# Fitting a nanobody to a strand of a DUF4625 protein

A valine sits midway along a strand of this DUF4625 domain-containing protein from Bacteroidota, offering both a small hydrophobic side chain and backbone groups that can hydrogen-bond to a partner. Around it lie a tyrosine, an arginine and several acidic residues. This was the site facing a 126-residue nanobody.

Target sequence: MKKLLLFIFVLGAVNMACTDRDDDPTAVNIRIKNSSTIQFDEVVVGDEEHLYEDLAQDSFSEYKEYEMAYRYAYIRITSGEESFVLQPIDFVGEEELPFGLYTYDLNLTEEGEVTLEFVID

Starting nanobody: QVQLQESGGGLVQAGGSLRLSCAASGGTSNLLAMAWFRQAPGKAREFAAGIVIADGSTDYEDSVKGRFTISRDNAKNTMYLQMNSLKPEDTAVYYCAAVLKGGSVRVSRDKSYQYWGKGTQVTVSS

The two are predicted to dock like this:
Amino acid sequence: MKKLLLFIFVLGAVNMACTDRDDDPTAVNIRIKNSSTIQFDEVVVGDEEHLYEDLAQDSFSEYKEYEMAYRYAYIRITSGEESFVLQPIDFVGEEELPFGLYTYDLNLTEEGEVTLEFVID
Amino acid sequence: QVQLQESGGGLVQAGGSLRLSCAASGGTSNLLAMAWFRQAPGKAREFAAGIVIADGSTDYEDSVKGRFTISRDNAKNTMYLQMNSLKPEDTAVYYCAAVLKGGSVRVSRDKSYQYWGKGTQVTVSS
């Protein structure tokens, strides 16, 4: 009986459109992927509230919870003595991210420009 | 157009101090980063110090760490370079540089910067 009601509300829960990982996201969760060829010692997202550390090339960070986030962000990457900064224009900020799991996939061009690919997980 | 004007250069004895200023005008609410570069005679232009406007973070070239301090007065739109314990090797033309929001910067890379001052000479005698 309770399983049947849960199955009926699965149809309603599909409207929440979360990734199928057996968890119902209760926040905006964002992790970093380092797709570059260098170590990221620190990655700062937005203000200093969100700091990711010690990201080897081709690795993912843990997820961090955000009260509010967007498909774009201010990014500062520190690697050794170098700093790389991305401050995108405020065009994708028209819509806050719904609750879910997301990746900011970061890379560096040969000139040291930061690129961000937004991924829904 | 951002315009940059350096001042404060001059002749100083080794071990002395100078404070450079870079006054910025035009579109300064859109700055992403500012930096000081220097060029010694017969050498390539090199990064000395940089500041990111959004969070105030600072970077320094190794040879100036602990001796130079970059800062910015947001109200005056002026960047400073306090240079202490000056050495003859610090003799160079010092350039102020800036880059606008809406892009990316490698803080230490001169090609990341869009706007440049004319430079100010610093000469450190032994």
């Amino acid at each position: 009986m309770k399983k049947l009601l849960l199955f009926i509300f699965v149809l309603g829960a599909v409207n929440m459109a979360c990734t199928d990982r057996d968890d119902d996201p209760t926040a905006v969760n964002i992790r970093i992927k380092n797709s570059s060829t260098i170590q990221f010692d620190e990655v700062v997202v937005g203000d200093e509230e969100h700091l990711y550390e010690d990201l080897a090339q081709d690795s993912f960070s843990e997820y961090k919870e955000y009260e509010m986030a967007y498909r774009y962000a201010y990014i500062r990457i520190t690697s050794g003595e170098e700093s790389f900064v991305l401050q995108p224009i405020d065009f994708v900020g028209e819509e806050e991210l719904p609750f879910g799991l997301y990746t900011y996939d970061l890379n560096l061009t040969e000139e040291g420009e930061v690129t961000l690919e937004f991924v829904i997980d | 157009q951002v315009q940059l004007q350096e001042s404060g250069g001059g002749l100083v004895q080794a071990g002395g101090s100078l404070r450079l200023s870079c006054a910025a005008s035009g579109g300064t609410s859109n700055l992403l980063a500012m930096a000081w570069f220097r060029q010694a005679p017969g050498k390539a232009r090199e990064f000395a110090a940089g500041i990111v406007i959004a969070d105030g973070s600072t970077d320094y070239e190794d040879s100036v760490k602990g001796r130079f301090t970059i800062s910015r007065d947001n109200a005056k739109n002026t960047m400073y370079l306090q240079m202490n314990s000056l050495k003859p090797e610090d003799t160079a033309v010092y350039y102020c540089a800036a880059v606008l929001k809406g892009g990316s910067v490698r803080v230490s890379r001169d090609k990341s910067y869009q706007y440049w001052g004319k430079g100010t000479q610093v000469t450190v005698s032994s």

All structures and binding outcomes here came from computer prediction, and none was measured. Numbering is sequential along each chain and follows no antibody scheme.

In the starting model, the binder's CDR3 ran alongside the target's strand, pairing backbone to backbone with S83, V85 and Q87. CDR2 met the target's Y74 and R76, while CDR1 rested against its V85 and Q87. Each step made replacements in the parent, meaning the best binder up to that point.

## Step 1: L32Y, A54P, R106K

Built from the starting design, the L32Y/A54P/R106K variant was predicted to be a far weaker binder. In the parent, L32 touched the target's V85 and Q87, A54 met its Y74, and R106 formed a salt bridge with its E82. The variant had no reliable pose, leaving no new contacts to explain the loss.

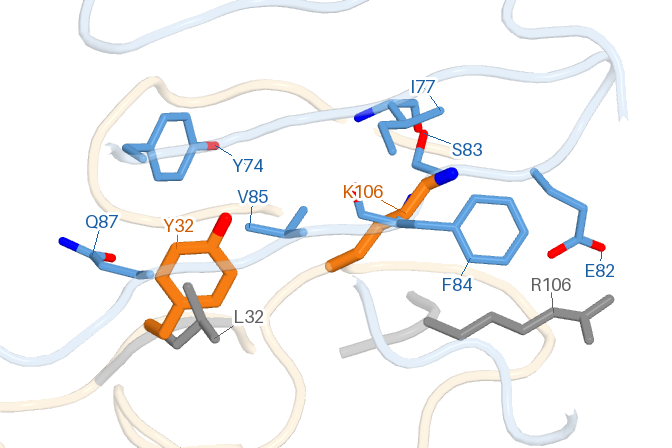
R106K and L32Y laid onto the parent's pose near target E82, F84, V85 and Q87, with old side chains gray, new ones orange and target residues blue. The close-ups each come from a single predicted structure, whose polar contacts are dashed; some don't hold up in repeat predictions, and the text doesn't count them.

## Step 2: L32V, G102N, R109K

With L32V, G102N and R109K, the model gave a much looser binder, and one it could not place with confidence. The parent's G102 had paired with the backbone of target Q87, and R109 had touched target E111. Glycine permits bends that other residues resist, so replacing it may have strained CDR3, though the effect was not isolated.

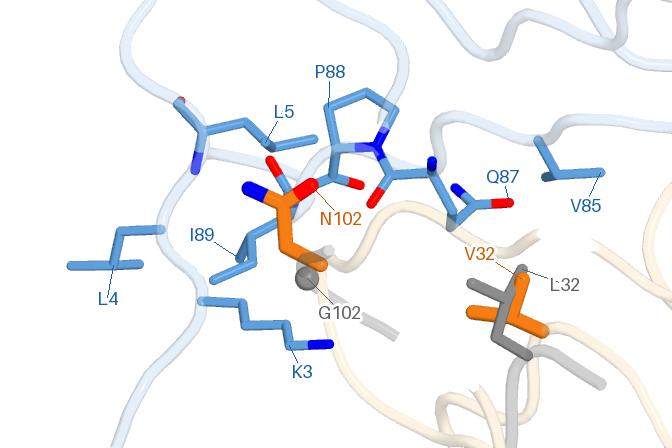
G102N and L32V near target V85, Q87, P88 and I89.

## Step 3: L32Y, V105A

Introduced into the parent, L32Y and V105A produced a large loss in predicted binding. Both original side chains had leaned on the target's V85. One grew and the other shrank, but without a dependable pose, the cause remained unclear.

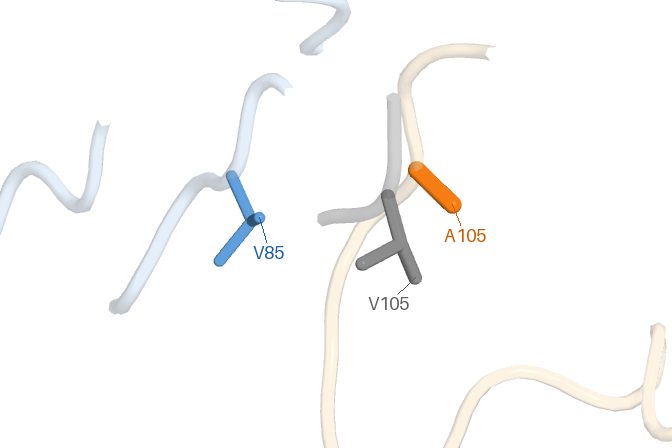
V105A beside target V85.

## Step 4: L32K, G102Y

The L32K/G102Y variant was modelled as far weaker than the parent, with an uncertain pose. Lysine brought a charge to where leucine had met the target's hydrophobic V85, and tyrosine replaced the flexible glycine opposite its Q87. Either could have been costly.

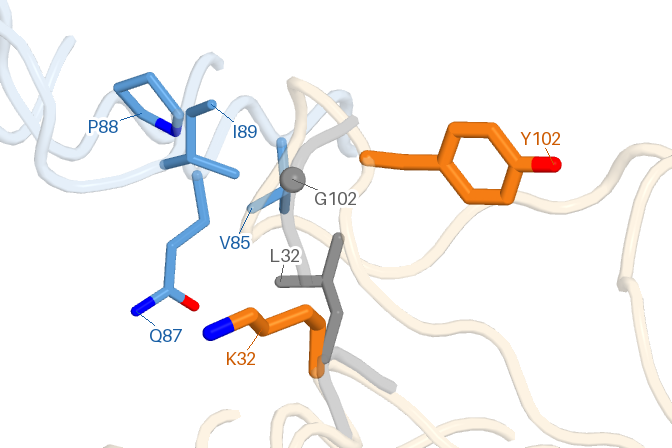
G102Y and L32K laid onto the parent's pose near target V85, Q87 and P88.

## Step 5: S104W, V105L, R106T

Next came S104W, V105L and R106T, and the predicted binding was much looser. The parent's S104 had hydrogen-bonded to the backbone of target V85 and V114, a job suited to a small hydroxyl. Tryptophan lacks that group, leucine added bulk next door, and threonine could not keep the salt bridge to target E82. No trustworthy pose emerged to separate these effects.

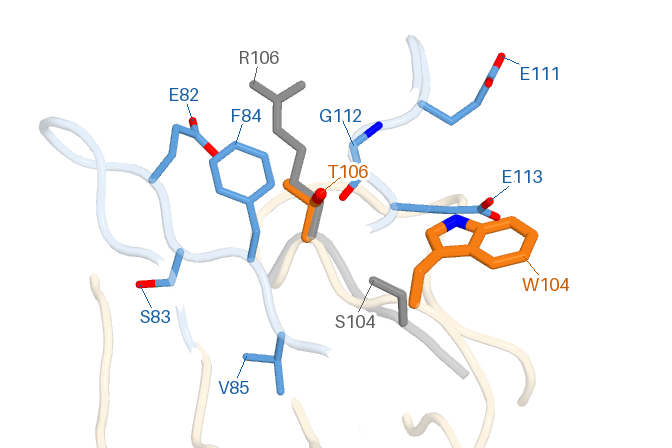
S104W and R106T laid onto the parent's pose near target E82, F84, V85 and E113.

## Step 6: K101F, R109N

Together, K101F and R109N produced essentially no change in predicted binding, so the parent stayed. Phenylalanine lay against the target's Q87 as lysine had, while asparagine only grazed the E111 that arginine had touched. Neither positive charge seemed essential.

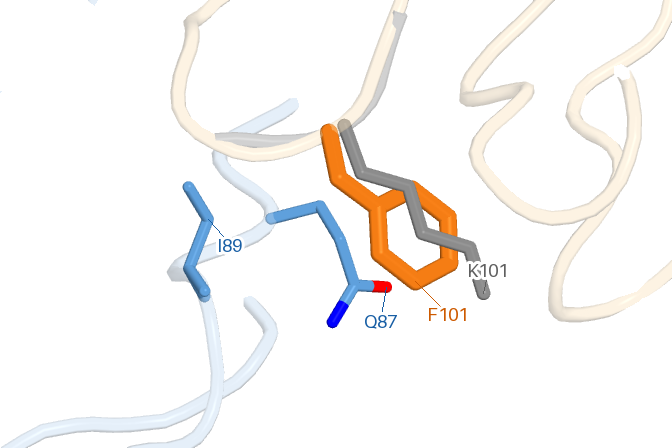
K101F near target Q87 and I89.

## Step 7: D55F, R106F

The D55F/R106F variant came out far weaker in the prediction and could not be placed reliably. Binder D55 had hydrogen-bonded to target Y74 and formed a salt bridge with target R76, while binder R106 had paired with target E82. Phenylalanine can make none of these bonds, a plausible reason for the loss.

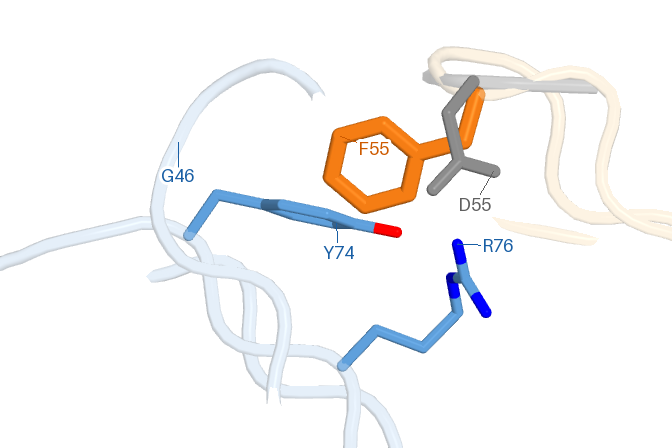
D55F laid onto the parent's pose near target Y74 and R76.

## Step 8: L32K, S104P

The combination of L32K and S104P gave a much looser predicted binder, again without a credible pose. Proline has neither serine's hydroxyl nor a backbone NH, so it probably suited the site by target V85 and V114 poorly. The lysine may also have contributed.

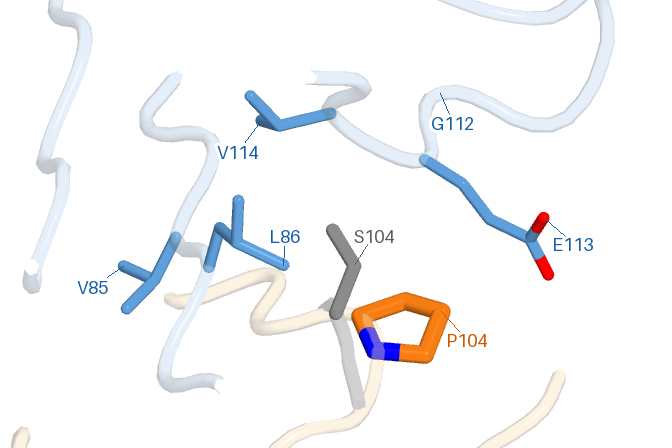
S104P laid onto the parent's pose near target V85, L86 and V114.

## Step 9: G102T, S104Y

Placed in the parent, G102T and S104Y caused a large drop in computed binding. Both enlarged small residues that had hydrogen-bonded to the target's backbone. Crowding is a reasonable guess, but the pose was too uncertain to confirm it.

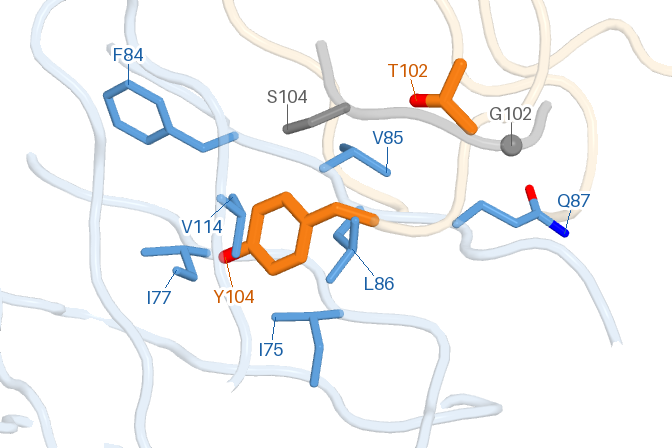
S104Y and G102T laid onto the parent's pose near target V85, L86, Q87 and V114.

## Step 10: A54P, S57F

The A54P/S57F variant was predicted to be the stronger binder and became the new parent. Proline kept alanine's contact with target Y74. Phenylalanine gave up serine's hydrogen bond to target R76, but still lay against that residue and also reached T78 and S83. The broader contact may explain the gain, though proline could have helped by stiffening CDR2.

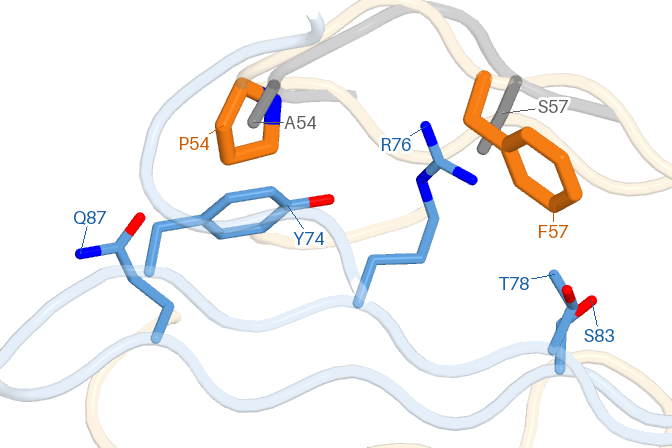
S57F and A54P near target Y74, R76, T78 and S83.

## Step 11: L32V, G102Y

With L32V and G102Y, predicted binding was far looser than the new parent's. The shorter valine kept target V85 but lost Q87, and Y102 made no stable contact where glycine had paired with Q87's backbone. CDR2 shifted too, with binder V52 leaving target Y74 and V85 for R76. The disturbance apparently spread beyond the replaced residues.

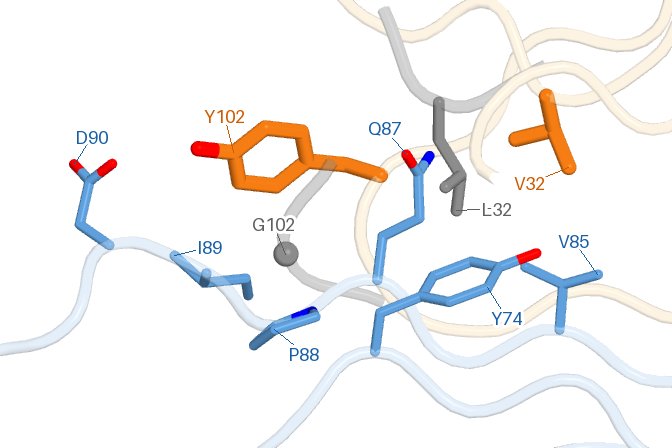
L32V and G102Y near target Y74, V85 and Q87.

## Step 12: V52I, K101I, V107I

Introducing V52I, K101I and V107I produced a loss in predicted binding. I101 gained contact with target I89, but I52 lost Y74, and I107 kept only its backbone bond to S83. Binder F57 also slipped off target T78 and S83. The larger side chains at 52 and 107 may have upset the fit, which a new salt bridge from binder R109 to target E81 did not offset.

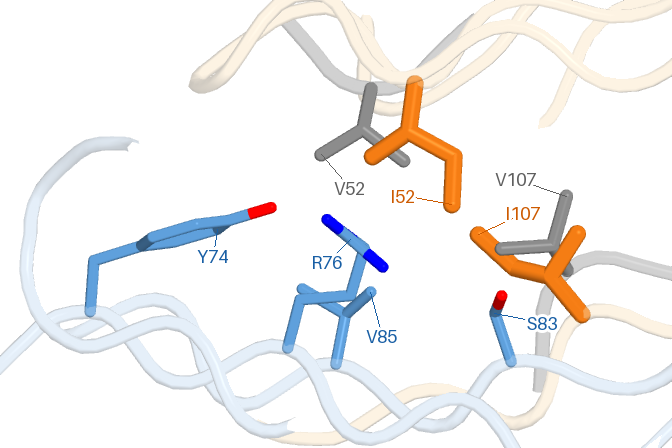
V107I and V52I near target Y74, R76, S83 and V85.

## Step 13: D59S, S104W, V105F

The D59S/S104W/V105F variant was modelled as the weaker binder. F105 preserved valine's contacts with target V85, but S59 lost the hydrogen bond to target S83. W104 spread across the target's L86 and E111 to E113 while forfeiting serine's bonds to the V85 and V114 backbone. Extra surface contact seemed a poor trade for those hydrogen bonds.

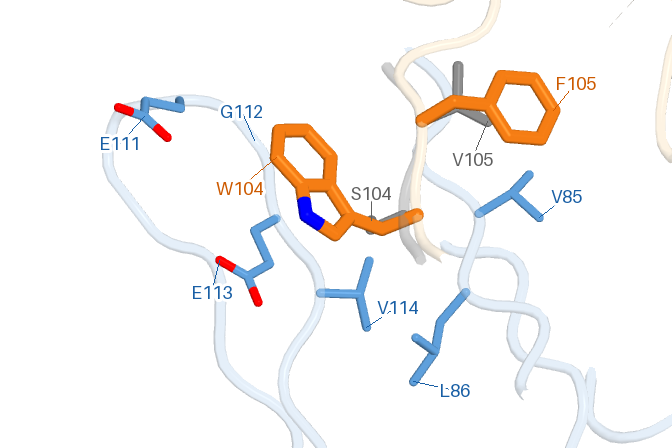
S104W and V105F near target V85, L86, E113 and V114.

## Step 14: V105A, R106K, R109N

Combining V105A, R106K and R109N gave a tighter predicted binder, which became the parent. A105 kept the backbone bond to target V85 but shed the side-chain contact. K106 lay against target E82 and F84 without arginine's salt bridge, and position 109 still only brushed target E111. These contacts do not explain the gain.

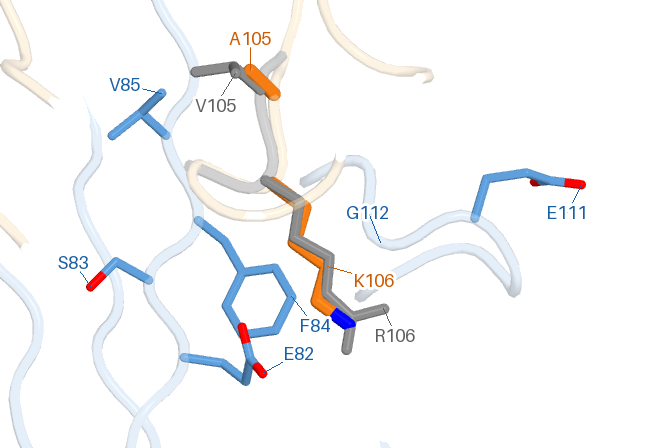
R106K and V105A near target E82, F84 and V85.

## Step 15: L32A, V52D, F57L

Made in this parent, L32A, V52D and F57L produced a large loss in modelled binding and left the pose unresolved. Alanine shortened the side chain facing target V85 and Q87, aspartate put a charge against Y74 and V85, and leucine removed the ring beside R76. Each could have eroded the hydrophobic contact.

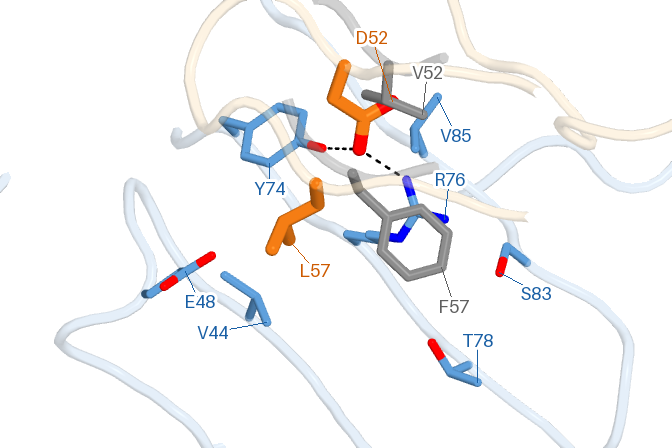
F57L and V52D near target Y74, R76, S83 and V85.

## Step 16: L32Y, A33L, G103N

The L32Y/A33L/G103N variant was predicted to be stronger than the parent and was kept. Y32 retained contact with target V85 and Q87, reached L86, and hydrogen-bonded to the V85 backbone. L33 only skimmed V85, and N103 lost glycine's backbone bond to Q87. Target V85 also gained contact with binder V107 while losing V52.

Tyrosine's new bond is a plausible source of the gain, but it was not isolated. L32Y had also featured in the losses of steps 1 and 3, so any benefit probably depended on the surrounding sequence.

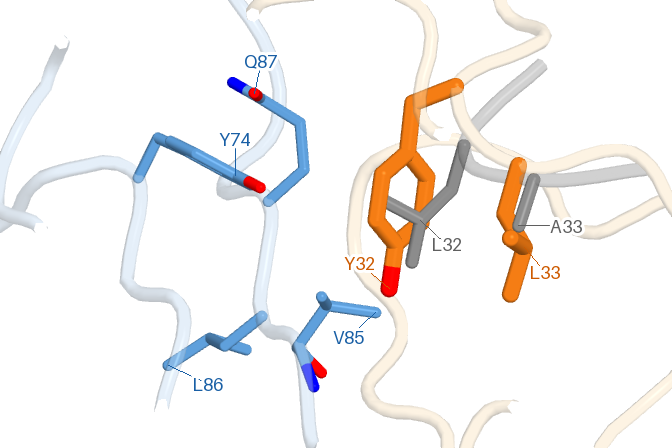
L32Y and A33L near target V85, L86 and Q87.

## The resulting design

The step 16 variant was the best overall, with a confidently modelled interface and far stronger predicted binding than the start. It carried L32Y, A33L, A54P, S57F, G103N, V105A, R106K and R109N.

Final nanobody: QVQLQESGGGLVQAGGSLRLSCAASGGTSNLYLMAWFRQAPGKAREFAAGIVIPDGFTDYEDSVKGRFTISRDNAKNTMYLQMNSLKPEDTAVYYCAAVLKGNSAKVSNDKSYQYWGKGTQVTVSS

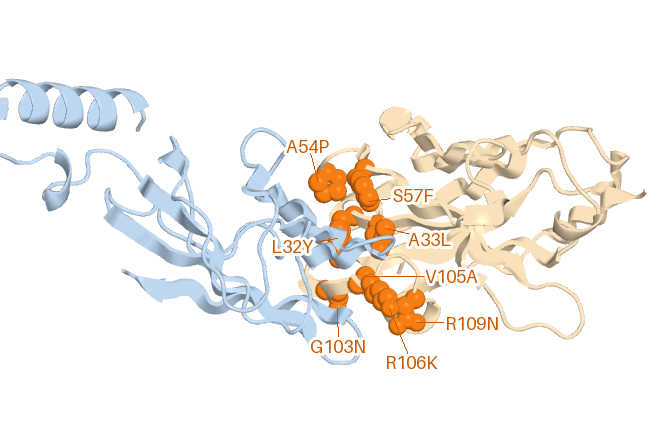
The final complex, with the target pale blue, the binder pale orange and side chains that differ from the start as orange spheres.

## What this target wants

The predictions favor a CDR3 that pairs with the target's strand, with binder positions 102, 105 and 107 bonding to the backbone of Q87, V85 and S83. They favor glycine at 102 and serine at 104, since every variant that replaced either lost ground, although always with other changes present. Alanine sufficed at 105, lysine served at 106 beside target E82 and F84, and binder S108 supplied a hydrogen bond to E82. Positions 101 and 109 looked more forgiving.

In CDR2, the models favor V52 and P54 against target Y74, an acidic D55 bonding to Y74 and R76, and an aromatic F57 over R76 and S83. In CDR1, tyrosine at 32 suited the target's V85 to Q87 stretch, given the final set of neighbors.

The predictions argue against bulk or proline at 104, side chains at 102, a small or charged residue at 32, and charge at 52. Because the replacements came in groups, these preferences are best carried forward as combinations: all three replacements from step 1 ended up in the best design.